# Fitting a minibinder to the aromatic, charged face of a PBS lyase

On this PBS lyase from Methanobacteriaceae, a row of helices displays tyrosine, tryptophan and phenylalanine rings among lysines, arginines and a few acidic residues. Such a surface poses a chemical problem: burying a ring is usually favorable, but taking water away from the charge beside it is costly.

The target sequence is: MSDDNNNQLLKELTDDDPQKRIEAAEKLGEAKSPDAIGPLIEALNDDNPKVRYASAKALGVIGDPAIEPLVTILKSEEGNIRRYATLALKDIKSDTVVDHLVEALNDEDWSVRKFASKALGEIGNPAAVDPLIETLTDEDWGVRVAAVKALGDIGDERGIDPIKKARRAATGDKEFKKAANKALKKIPKK

The starting design, a 65-residue minibinder, is: DEEDDDDELFDLLLIFVTDDRHREALREAFEARASRGDRRGIRDILRKYAAENDISFIYDLALPQ

All structures and binding outcomes here are computed, and none is measured in a laboratory. Each candidate adds mutations to the current lead, the best design so far. Target residues are labelled as such, and all others belong to the binder.

## The interface edges and the target's tyrosines

The first candidate is V17->I/I42->K, at a loop position and a helix 3 position that have no lasting contact with the target. It is a better predicted binder than the start and becomes the current lead. I17 stays out of contact, while K42 replaces R39 as the salt-bridge partner of target E175. D7 also switches from target K149 to target K114 and K118. The new charge pairing may help, though neither mutation is tested alone.

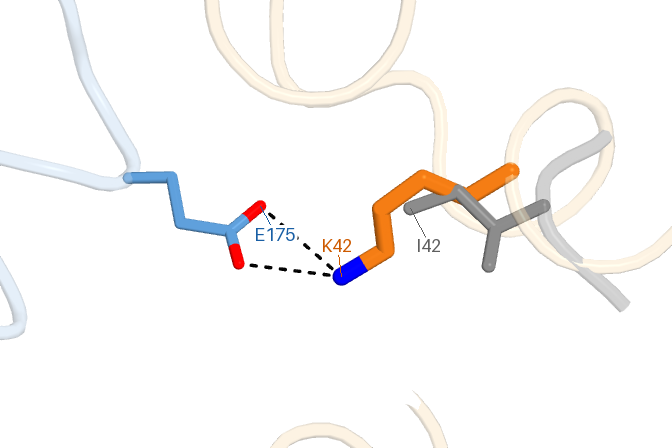
I42->K beside target E175, with the old side chain in gray, the new one in orange and the target in blue, as in all close-ups. Throughout, dashed lines are the polar contacts of just the one model drawn; the discussion ignores those that don't recur across predictions.

Next comes L12->E/R23->E/I55->V. L12 in helix 1 rests on target Y53, R23 in helix 2 hydrogen-bonds to target N80 and lies against target R83, and I55 in helix 4 has no regular partner. The candidate comes out far behind in the prediction. It has no reliable bound arrangement to inspect, but placing a charge against the tyrosine ring is one plausible cost.

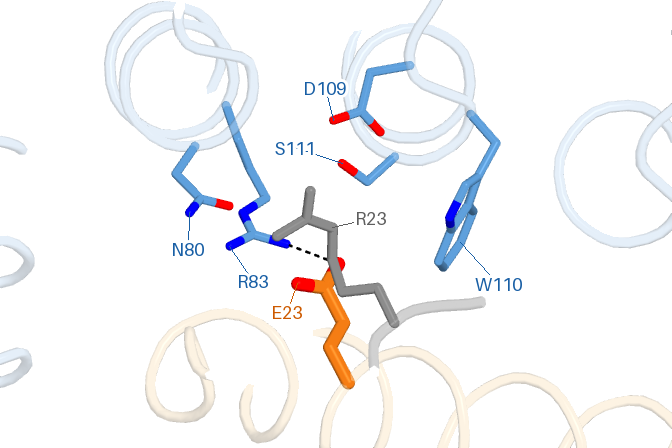
R23->E with target N80, R83, D109, W110 and S111.

F16->Y/R36->I changes a helix 1 ring that lies on target P49 and Y53, and a helix 2 arginine that grazes target K174. The result is a poorer predicted binder. Y16 keeps both partners and adds target K50, while I36 remains marginal. These contacts do not explain the decline.

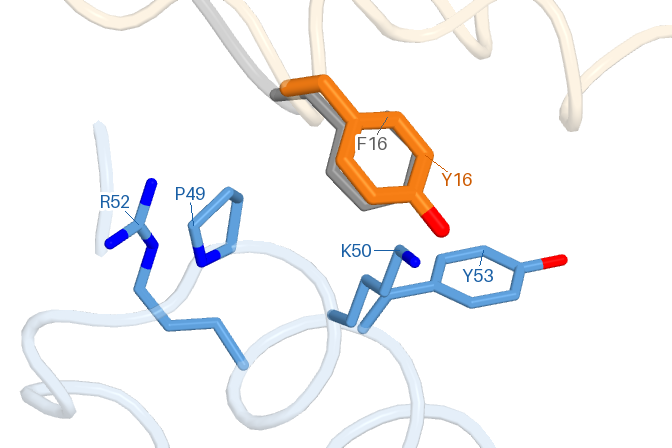
F16->Y among target P49, K50, R52 and Y53.

## Helix 2 and the target's tryptophans

In R27->D/S35->Q/L61->I, the original R27 leans on target W110 and pairs with target D140. S35 shares a backbone hydrogen bond with target K174, and L61 in helix 4 touches target Y53. The combination is predicted to be tolerated, with no clear change, and is not carried forward. D27 sits near the like charge of target D140, but keeps target W110 and hydrogen-bonds to target W141. Q35 adds contact with target D173, and I61 stays on the tyrosine. Gains and losses may cancel.

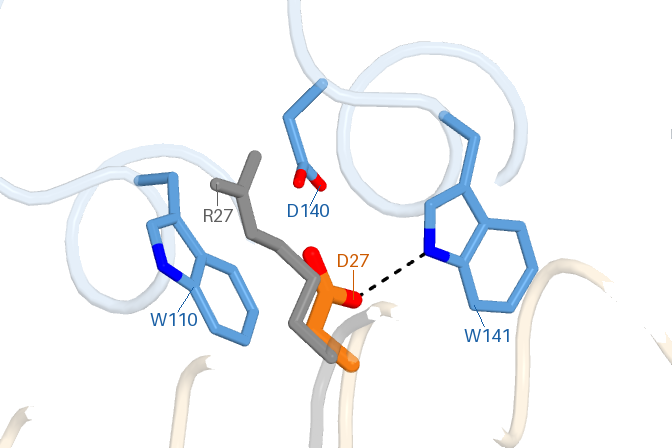
R27->D with target W110, D140 and W141.

## Helix 1 across target Y84 and F115

E3->S/I15->L alters both ends of helix 1. E3 forms a salt bridge with target K178, and I15 sits against target Y84, L87 and F115. This candidate is predicted to bind more tightly, so both mutations enter the current lead. L15 keeps target Y84 and F115 and trades target L87 for target Y53 and R83. S3 makes no lasting contact, and K42 loses its salt bridge. Leucine branches farther from the backbone than isoleucine and may fit the rings better, although its effect cannot be separated from that of S3.

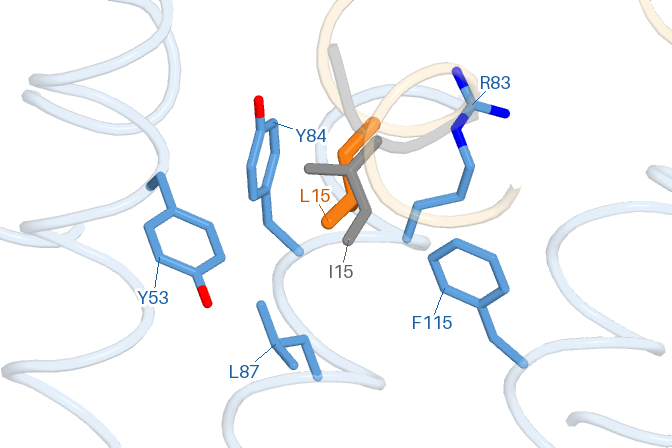
I15->L among target Y53, R83, Y84, L87 and F115.

E8->S/L14->E replaces a glutamate that only brushes target K118 and a leucine lying on target W110 and F115. The pair is predicted to be severely damaging. The binder shifts, E14 gives up target F115 and pairs with target K114, and D7 loses its lysine partners. A new salt bridge seems to be poor compensation for nonpolar contact between the rings.

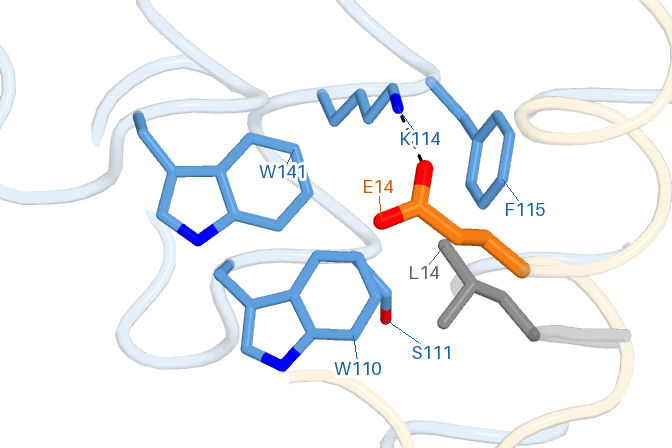
L14->E with target W110, S111, K114, F115 and W141.

D11->Y/L15->F puts rings in place of an aspartate bridging target K114 and K118 and the leucine among target Y53, Y84 and F115. It is expected to be a weaker binder. Y11 lies against target L87, F115 and K118, and F15 reaches target R52 and A56. However, the salt bridges from positions 7 and 11 disappear, as does the backbone hydrogen bond from position 15 to target Y84. Those polar losses probably outweigh the added packing.

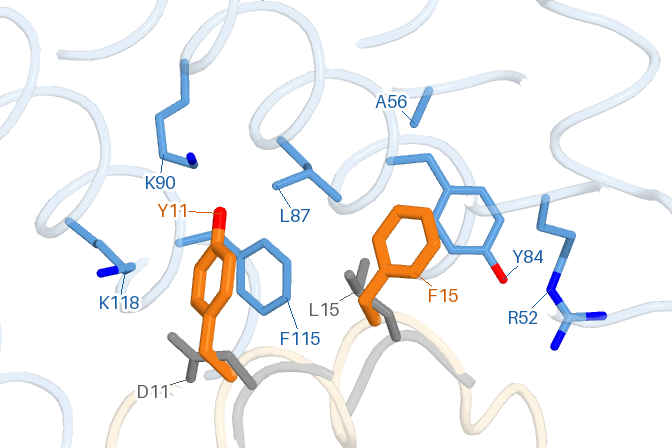
D11->Y and L15->F with target residues including R52, Y84, L87, F115 and K118.

## Helices 1 and 2 around target W110 and W141

Before the mutations F10->D/A34->W, F10 covers target W110 and K114, and A34 sits against target W141. The prediction puts this candidate far behind the current lead. D10 pairs with the lysine but leaves the tryptophan, while W34 keeps its ring contact and reaches target V145, D173 and E175. Uncovering target W110 may be costly, or the large W34 may fit poorly despite its added contacts.

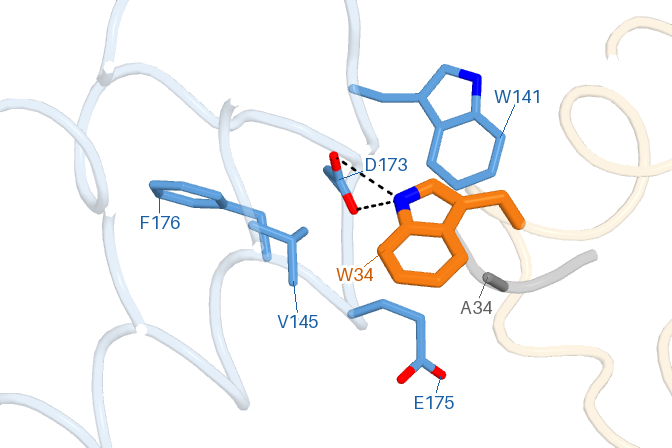
A34->W with target W141, V145, D173, E175 and F176.

L14->I/R27->G changes two neighbors of target W110, with L14 also touching target F115 and R27 pairing with target D140. Binding is predicted to be weaker. I14 keeps leucine's partners, but G27 loses contact, and D7 moves back to target K149. Since the candidate with D27 is tolerated, lost packing or glycine's flexibility in a helix seems a likelier cause than arginine's missing salt bridge. Isoleucine's shape may also contribute.

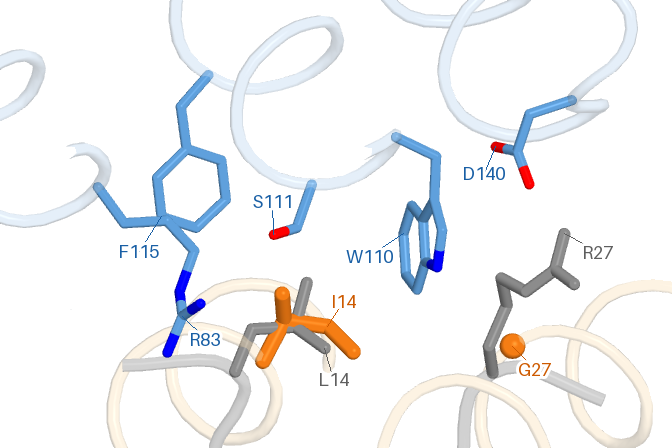
L14->I and R27->G with target R83, W110, S111, F115 and D140.

With L14->Y/L15->F, aromatic side chains replace the adjacent leucines that together span target Y53, Y84, W110 and F115. This is a much poorer predicted binder. Y14 retains only target W110, F15 loses target Y53, and their backbone hydrogen bonds to target R83 and Y84 vanish. The rings may be too bulky for the helix to sit closely.

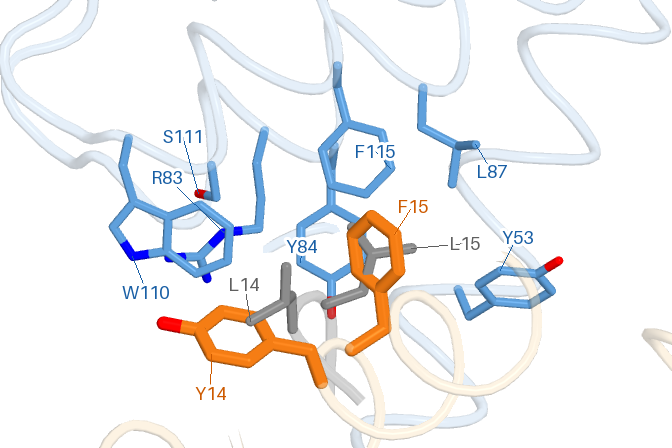
L14->Y and L15->F with target residues including Y53, R83, Y84, W110 and F115.

D11->P/L14->M/F57->R involves the aspartate paired with target K114 and K118, the leucine on target W110 and F115, and a helix 4 ring resting on target P49 and K50. The candidate is predicted to bind far more weakly, and its placement on the target is uncertain. Proline is a natural suspect because it removes the charge and disrupts helices, but any of the mutations could contribute.

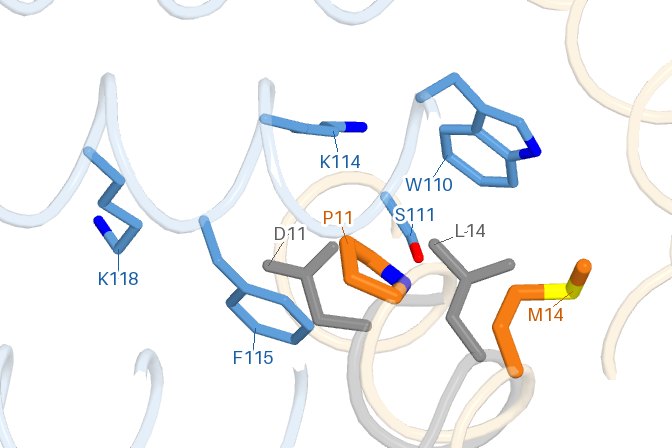
D11->P and L14->M with target W110, S111, K114, F115 and K118.

Another candidate combines L15->D/R27->Y/E31->Y. L15 lies among the target's rings, R27 meets target W110 and D140, and E31 rests on target W141 while hydrogen-bonding to the backbone of target G142. A much weaker binder is expected. No dependable complex emerges, so the reason is a guess: aspartate would be costly to bury where leucine sits.

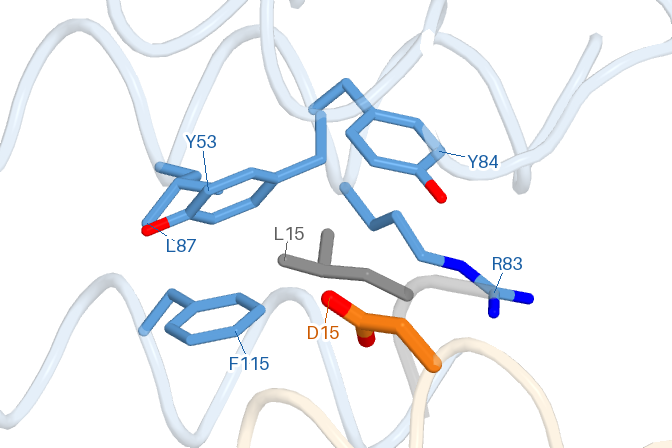
L15->D with target Y53, R83, Y84, L87 and F115.

L12->Y/E31->I swaps the leucine on target Y53 and the same glutamate at target W141 and G142. These mutations are predicted to be highly damaging. Y12 still meets the tyrosine, but I31 only skims target E175. The binder shifts, taking F10 off target W110 and D7 off target K114 and K118. E31 may help hold the binder in register, though the added bulk at position 12 could also move it.

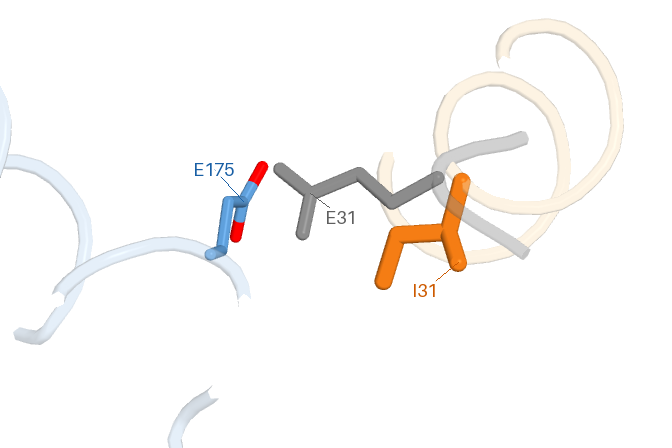
E31->I near target E175, with the old binder superimposed on the new pose.

## The flanks at target P49 and D173

F16->M/I55->L/L61->I gathers three mutations around one patch. F16 contacts target P49 and Y53, I55 just reaches the proline, and L61 rests on the tyrosine. The candidate comes out ahead in the prediction and becomes the current lead. M16 and I61 preserve the old contacts, while L55 now settles against target P49. A closer nonpolar fit is a reasonable explanation, with the credit belonging to the set.

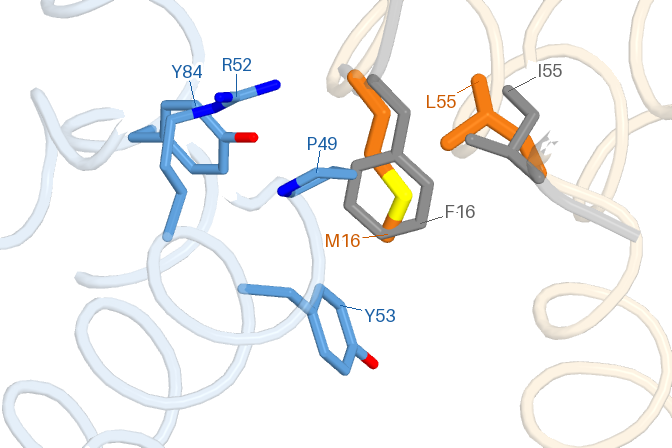
F16->M and I55->L with target P49, R52, Y53 and Y84.

At the end of helix 2, S35->Q/R36->A replaces a serine against target W141 and an arginine in glancing contact with target E175. Predicted binding is about the same, and the current lead stays. Q35 adds a hydrogen bond to target D173, A36 remains peripheral, and R23 loses its hydrogen bond to target N80, perhaps an even trade.

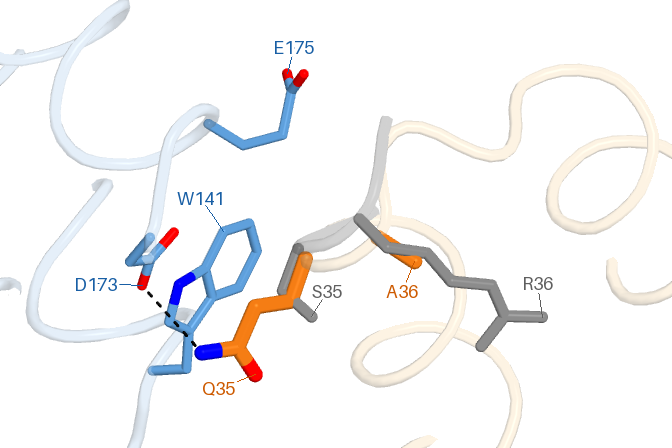
S35->Q and R36->A with target W141, D173 and E175.

## The whole interface

The best design overall carries E3->S/I15->L/F16->M/V17->I/I42->K/I55->L/L61->I. It is a far better predicted binder than the start, with a confidently modelled interface.

Its sequence is: DESDDDDELFDLLLLMITDDRHREALREAFEARASRGDRRGKRDILRKYAAENDLSFIYDIALPQ

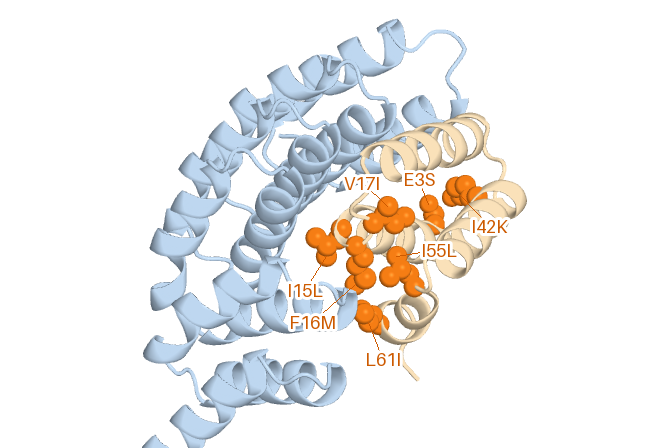
The final complex, with the target in pale blue, the binder in pale orange and side chains that differ from the start as orange spheres.

Because every candidate combines mutations, the preferences at single positions are inferences. The predictions favor a nonpolar face on helix 1, with F10 on target W110 and leucines at 12, 14 and 15 spanning target Y53, Y84, W110 and F115. Beside that face, they favor acidic D7 and D11 opposite target K114 and K118, and nonpolar M16, L55, F57 and I61 around target P49 and Y53.

On helix 2, the favored designs keep R23 near target N80 and R83, a side chain at 27 that reaches target W110, a hydrogen-bonding glutamate at 31 and a small residue at 34 against target W141. Positions 35 and 36 appear more forgiving. The predictions argue against acids at 10, 12, 14 or 15, aromatic replacements for the central leucines, and proline or glycine within the contacting helices.